# Design review: a minibinder for a bacterial plasmid mobilization protein

The target is a bacterial plasmid mobilization protein, possibly a single domain of it.

Target sequence: RKERKQISFRVNESEYEKLKQSAETLHMSVPAFVKKKAQGSRLVAPKFDKDKQQSIVKELSSLGNIVNQVAKYYNKRYKEGRNPRIMDLNRNLTQIREILNDIWQQLK

Starting design: SEEELEKDAEEIMRLVVRIAIKLGKPEENPKLYENLGQVLKGVAKILGYKDPEEFFEFFAEIAKEEFAKNPEEAKKNGITPEKALERFRKILNQ

Co-folded model of the target and the binder:
């Protein structure tokens, strides 16, 4: 037998129905459809070549470090008092860190 | 101190521009430019700007300086200060 390895995984009902519909449209069994899709499908290709991606990631890392430094300045002041302006700045810095994480995810 | 905060905020702006130069054309990277613009909105708040056009004028001077340091990389990536600034101006005014 040429096919000697088995791959198994579980899906929820909604995922299964989508796979079933797709396979039926192509006149394939669900396992055959999944196998062909995985073999022929590309994951999201990197938008940039490796050298460019590394260069961008380096700059993004430097940016994140500076944002963290600013956050440390304001975290000390926040703990010493409940100044509403410091609380707003801390919320803003947290949002910036989340945005930087989103950028990093987009580049992977 | 306030001087250290301003210095750090300016460096954040320079890094945003350097990343934009590496990304190249805004129309090829619309979500990444949107996210960079949101970072700039955060910087404007940190610096206490209430008028996005006033902040944009300050940011634009920094961006022109950064583009001047990297003319070959900007040319290679098909991006100009005018094109990047046009996109960031729109984002800042949203």
């Amino acid at each position: 037998r040429k096919e000697r390895k088995q791959i198994s995984f579980r899906v929820n009902e909604s995922e299964y129905e989508k796979l079933k519909q797709s396979a039926e449209t192509l006149h394939m069994s669900v396992p055959a459809f999944v196998k062909k899709k995985a073999q022929g499908s590309r994951l999201v290709a990197p938008k940039f070549d490796k050298d460019k991606q590394q260069s961008i990631v380096k700059e993004l890392s430097s940016l994140g470090n500076i944002v963290n430094q600013v956050a440390k300045y304001y975290n000390k002041r926040y703990k010493e008092g409940r100044n509403p302006r410091i609380m707003d700045l801390n919320r803003n810095l947290t949002q910036i860190r989340e945005i930087l994480n989103d950028i990093w995810q987009q580049l992977k | 101190s306030e001087e250290e905060l301003e210095k750090d905020a300016e460096e954040i702006m320079r890094l945003v521009v350097r990343i934009a130069i590496k990304l190249g054309k805004p129309e090829e990277n619309p979500k990444l430019y949107e996210n960079l613009g949101q970072v700039l909105k955060g910087v404007a708040k940190i610096l206490g700007y209430k008028d996005p056009e006033e902040f944009f004028e300050f940011f634009a001077e920094i961006a022109k300086e950064e583009f001047a340091k990297n003319p070959e990389e900007a040319k290679k990536n098909g991006i100009t200060p005018e094109k990047a600034l046009e996109r960031f101006r729109k984002i800042l005014n949203q």

All structures and changes in binding described here are computed, and none has been measured.

## 1. Ser1 to Phe

In the Ser1 to Phe mutant, predicted binding is much stronger than in the starting design. Serine, at the binder's N-terminus, only grazes target Arg77, whereas phenylalanine packs against target Tyr74, Tyr78, Arg85 and Ile86. A large aromatic ring probably suits this patch because it can cover both tyrosines and the isoleucine. Among other shifts, binder Leu5 gains a backbone hydrogen bond to target Tyr74, and binder Gly42 loses one to target Asn92. This mutant becomes the working design.

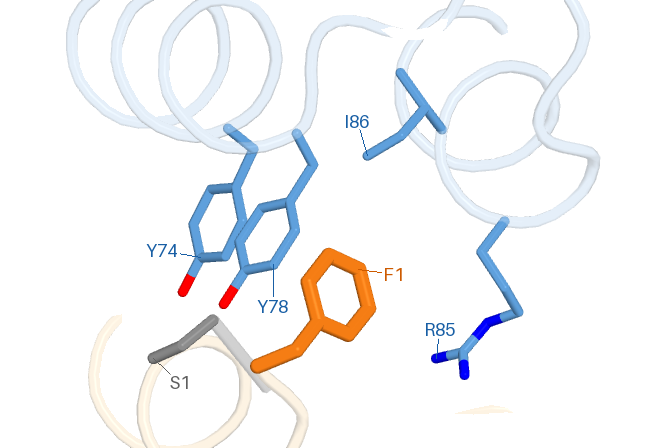
Ser1 to Phe, with the old binder laid onto the new pose, showing the old side chain in gray, the new one in orange and target Tyr74, Tyr78, Arg85 and Ile86 in blue. Throughout, dashed lines are the polar contacts of just the one model drawn; only those that persist from model to model count as bonds in the text.

## 2. Phe1 to Leu

Phe1 to Leu, compared with the working design, is predicted to reduce affinity sharply. The mutant cannot be placed on the target with confidence, so its contacts are unknown. With serine and leucine both inferior here, the tyrosine patch seems to need the size or flat face of a ring as well as hydrophobicity. Phe1 stays.

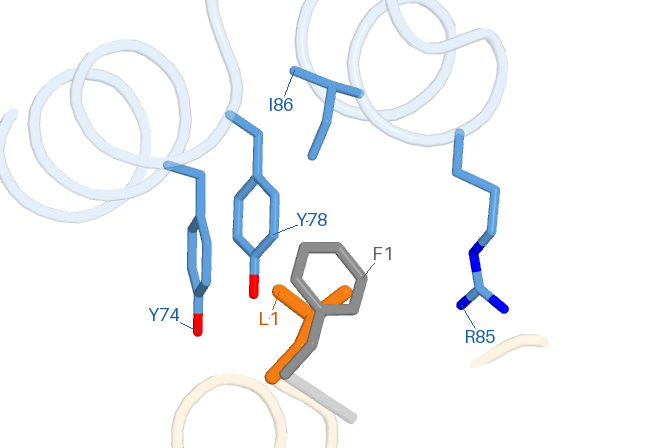
Phe1 to Leu, with target Tyr74, Tyr78, Arg85 and Ile86.

## 3. Leu36 to Lys

Changing Leu36 to Lys badly hurts predicted binding. The leucine, in the binder's second helix, makes only glancing contact with target Ile103, and the mutant has no reliable pose. A charge beside this hydrophobic surface may be costly, or the leucine may support the binder's own fold. Leu36 is retained.

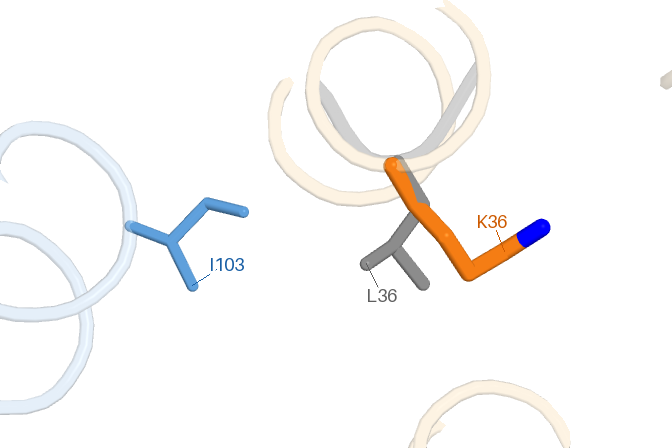
Leu36 to Lys, with target Ile103.

## 4. Val43 to Ala

With Val43 changed to Ala, the modelled complex is much weaker than with the working design. Valine, also in the second helix, just brushes target Ile96, and alanine makes no consistent target contact. A few contacts appear elsewhere, but binder Phe1 loses target Arg85 and Ile86, and binder Leu5 loses its hydrogen bond to target Tyr74. The smaller side chain may change how the helices sit, disturbing the N-terminal contacts indirectly. Val43 stays.

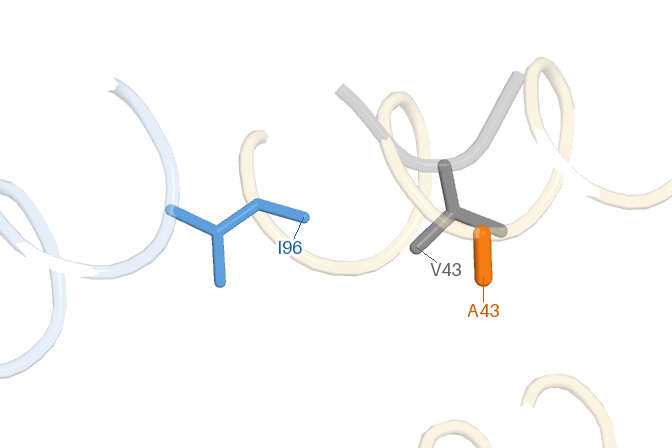
Val43 to Ala, with target Ile96.

## 5. Asn29 to Met

Substituting Asn29 to Met is expected to lower affinity greatly. The asparagine, in the loop between the binder's first two helices, hydrogen bonds to target Lys47. Methionine has no amide to offer and might also alter the loop's shape, though the mutant's pose is too uncertain to confirm either explanation. The substitution is dropped.

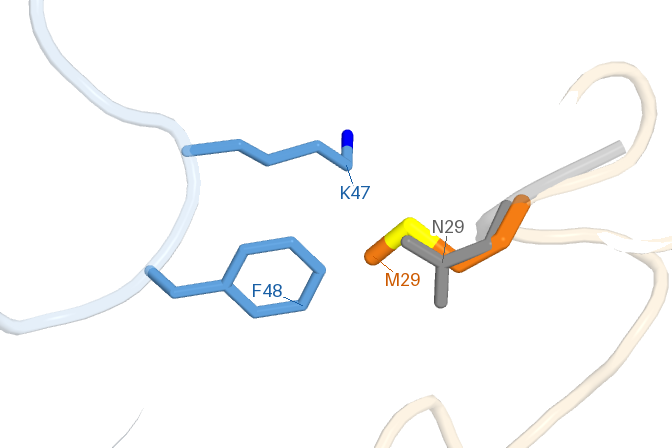
Asn29 to Met, with target Lys47 and Phe48.

## 6. Glu11 to Met

The Glu11 to Met substitution is very damaging to computed binding. Glutamate, in the binder's first helix, packs against target Ile66, and no dependable pose emerges with methionine. A nonpolar side chain might seem a better partner for isoleucine, so this contact does not explain the loss. Glu11 is kept.

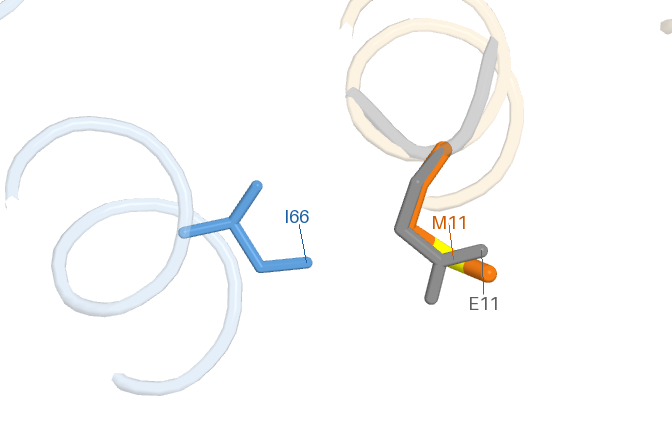
Glu11 to Met, with target Ile66.

## 7. Asn93 to Lys

In the Asn93 to Lys mutant, predicted binding is stronger than in the working design. Neither side chain, in the binder's fifth helix, holds a contact with the target, and the only interface change is that binder Lys45 stops packing on target Asn92. The contacts do not account for the gain, though lysine's greater helix propensity could help the fold. Lys93 joins Phe1 in the working design.

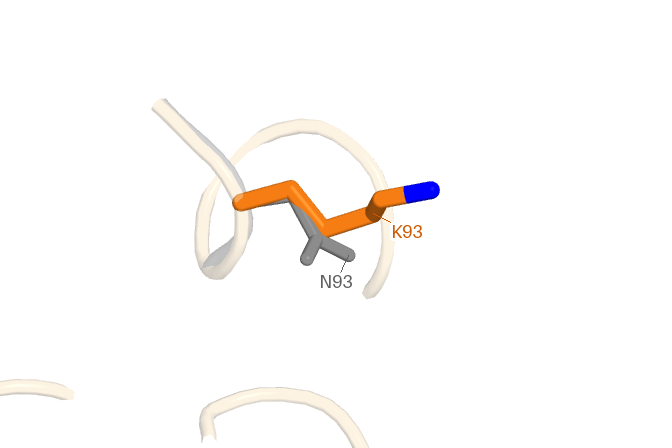
Asn93 to Lys, with no target residue near enough to be drawn.

## 8. Gln38 to Tyr

Gln38 to Tyr is predicted to reduce affinity relative to the working design. Both side chains pack on target Ile99 from the second helix, so the ring finds no new partner. Binder Asn35 and Lys45 gain contact with target Ile99 and Asn92, respectively, while binder Leu15 and Lys31 lose target Ile66 and Gln106. The extra bulk seems to shift the fit without improving it. Gln38 stays.

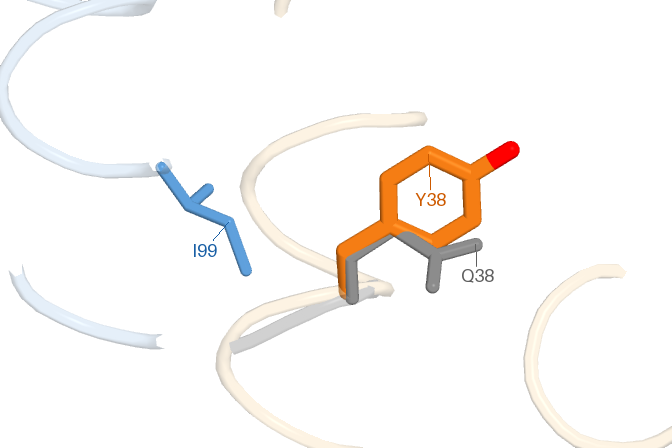
Gln38 to Tyr, with target Ile99.

## 9. Asn77 to Lys

Changing Asn77 to Lys severely hurts modelled binding. The asparagine, in the binder's fourth helix, hydrogen bonds to target Lys52, and the mutant has no trustworthy pose. Replacing a hydrogen bond acceptor with a positive charge probably turns an attraction into a repulsion. Asn77 is retained.

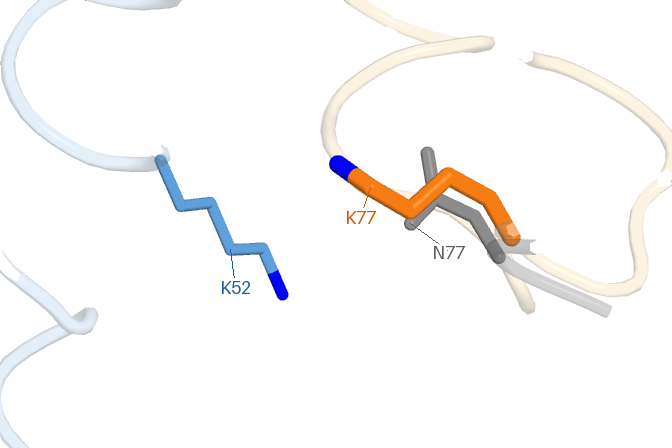
Asn77 to Lys, with target Lys52.

## 10. Glu4 to Met

With Glu4 changed to Met, computed binding is far weaker than in the working design. Near the start of the first helix, the glutamate packs against target Tyr73 and hydrogen bonds to it. Methionine cannot match a carboxylate as a partner for tyrosine, a plausible cause that the mutant's uncertain pose leaves unconfirmed. Glu4 stays.

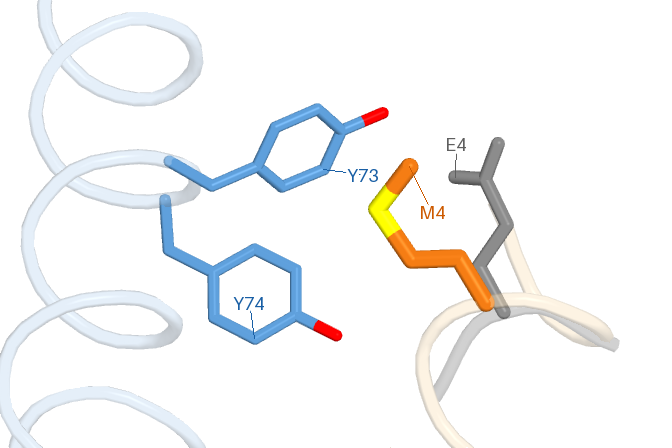
Glu4 to Met, with target Tyr73 and Tyr74.

## 11. Gly42 to Ile

Gly42 to Ile, compared with the working design, is predicted to enhance affinity greatly. Glycine, in the second helix, scarcely reaches target Asn92 and Ile96, while isoleucine packs against both and against Gln95. It probably fills a gap between the helices, and removing glycine may also steady the binder's helix. Binder Asn35 gains contact with target Ile99, although binder Leu15, Gln38 and Ile46 each lose a contact. The working design now carries Phe1, Ile42 and Lys93.

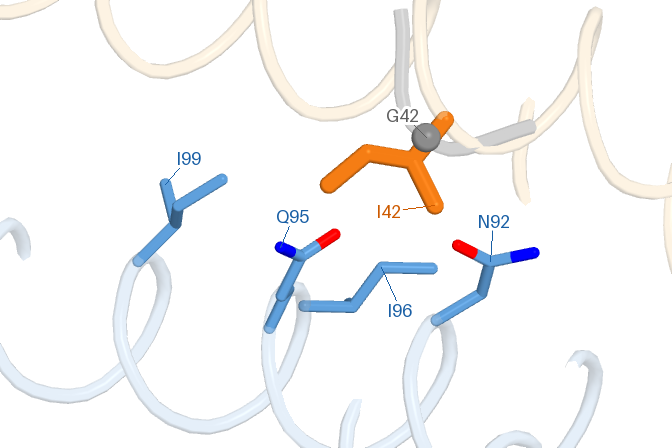
Gly42 to Ile, with target Asn92, Gln95, Ile96 and Ile99.

## 12. Leu5 to Pro

The Leu5 to Pro substitution hurts predicted binding. Leucine packs on target Tyr74 and Leu89 and makes a backbone hydrogen bond to Tyr74, whereas proline keeps only the Tyr74 packing. Binder Val39 gains target Ile96, but binder Phe1 loses its hold on target Tyr74 and Tyr78. Proline likely distorts the start of the first helix and displaces that ring. Leu5 is kept.

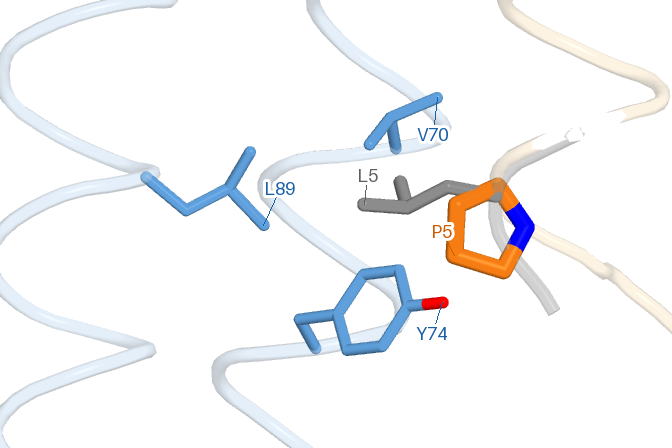
Leu5 to Pro, with target Val70, Tyr74 and Leu89.

## 13. Asn77 to Asp

In the Asn77 to Asp mutant, predicted binding is about as strong as in the working design. The hydrogen bond to target Lys52 becomes a salt bridge, whose extra attraction may be offset by the cost of shedding water. Together with the lysine mutant, this suggests that the position needs an acceptor, either neutral or acidic. Asn77 stays.

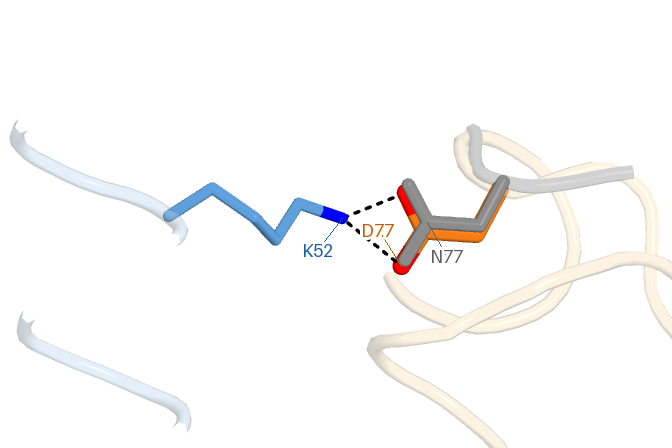
Asn77 to Asp, with target Lys52.

## 14. Leu32 to Phe

Substituting Leu32 to Phe is expected to leave affinity roughly unchanged. Leucine, early in the second helix, packs on target Phe48, Ile103 and Gln106. Phenylalanine keeps these and also reaches Lys47 and Leu107, but binder Asn35 loses its hydrogen bond to target Gln106. The gain and loss may cancel, and Leu32 remains.

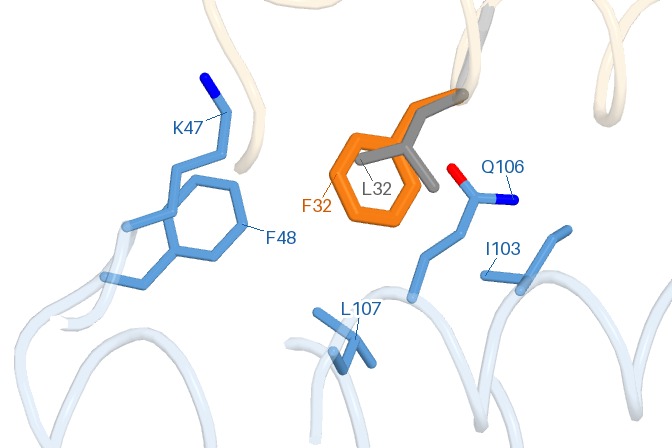
Leu32 to Phe, with target Lys47, Phe48, Ile103, Gln106 and Leu107.

## 15. Lys22 to Tyr

Changing Lys22 to Tyr greatly hurts computed binding. Lysine, late in the first helix, packs along target Ser55, Ile56 and Glu59, hydrogen bonds to Ser55 and makes a backbone hydrogen bond to target Lys52. Tyrosine preserves the packing but neither bond, and it removes a positive charge near Glu59. These losses apparently outweigh new contacts from binder Asn29 to target Phe48 and binder Val39 to target Ile96. Lys22 stays.

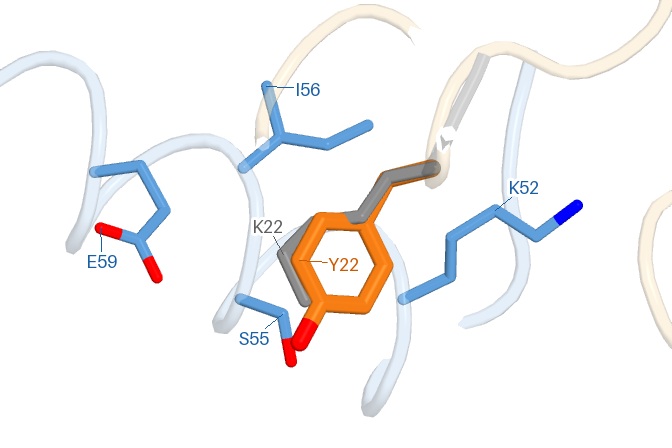
Lys22 to Tyr, with target Lys52, Ser55, Ile56 and Glu59.

## 16. Lys31 to Ser

With Lys31 changed to Ser, modelled binding is about level with the working design. At the start of the second helix, lysine packs on target Gln106, while serine hydrogen bonds to it. Either interaction seems adequate, and the substitution is not carried forward.

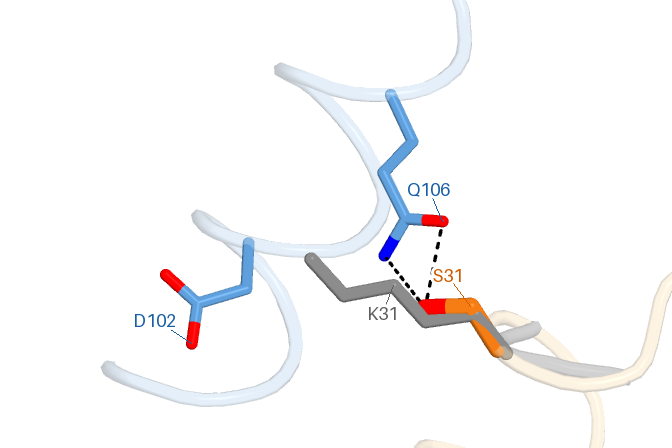
Lys31 to Ser, with target Asp102 and Gln106.

## 17. Lys22 to Met

Lys22 to Met is predicted to reduce affinity sharply against the working design. Methionine keeps the packing on target Ser55, Ile56 and Glu59 and the backbone hydrogen bond to target Lys52, but loses the hydrogen bond to Ser55. Tyrosine also lacks that bond and the positive charge, which points to lysine's amino group as the important feature. Lys22 is retained.

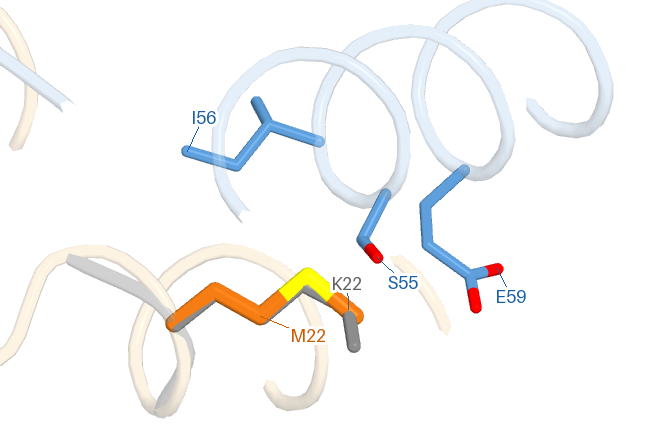
Lys22 to Met, with target Ser55, Ile56 and Glu59.

## The resulting design

The best design is the mutant from section 11, combining Ser1 to Phe, Gly42 to Ile and Asn93 to Lys. Its interface is modelled with confidence, and it is predicted to bind far better than the starting design.

Final sequence: FEEELEKDAEEIMRLVVRIAIKLGKPEENPKLYENLGQVLKIVAKILGYKDPEEFFEFFAEIAKEEFAKNPEEAKKNGITPEKALERFRKILKQ

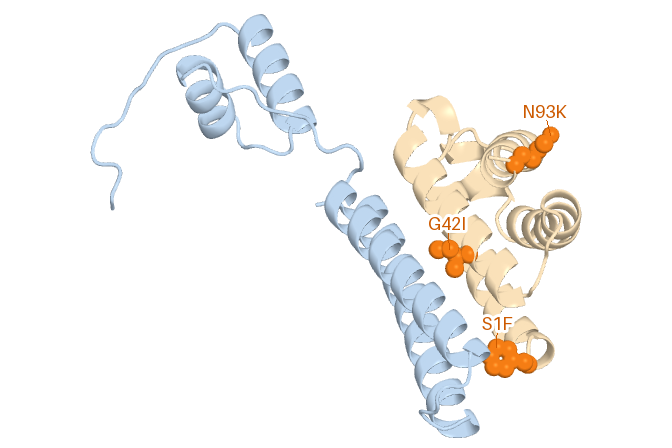
The whole final complex, with the target in pale blue, the binder in pale orange and the side chains that differ from the start as orange spheres.

## What this target wants from a binder

The predictions favor two binder helices laid along the target's hydrophobic helical faces. At one end of the first, an aromatic ring at position 1 covers target Tyr74, Tyr78, Arg85 and Ile86, supported by Leu5. Binder Ile12, Leu15 and Ile19, all untested, continue across target Ile66, Leu63 and Leu60. The second helix does well with a branched hydrophobic side chain at position 42, against target Asn92, Gln95 and Ile96, and with leucine or phenylalanine at 32, against target Phe48 and Ile103.

The models also favor specific polar partners: binder Lys22 for target Ser55, Asn29 for target Lys47, and asparagine or aspartate at 77 for target Lys52. Binder Glu4, which in the final model bonds to target Tyr74, Tyr78 and Arg77, is worth keeping. So are binder Glu11, Leu36, Val43 and Lys93, although their direct contacts explain little. Position 31 accepts lysine or serine.

The predictions argue against methionine in place of polar interface residues, lysine at 36 or 77, tyrosine at 22 or 38, proline at 5, and smaller side chains at 1 or 43.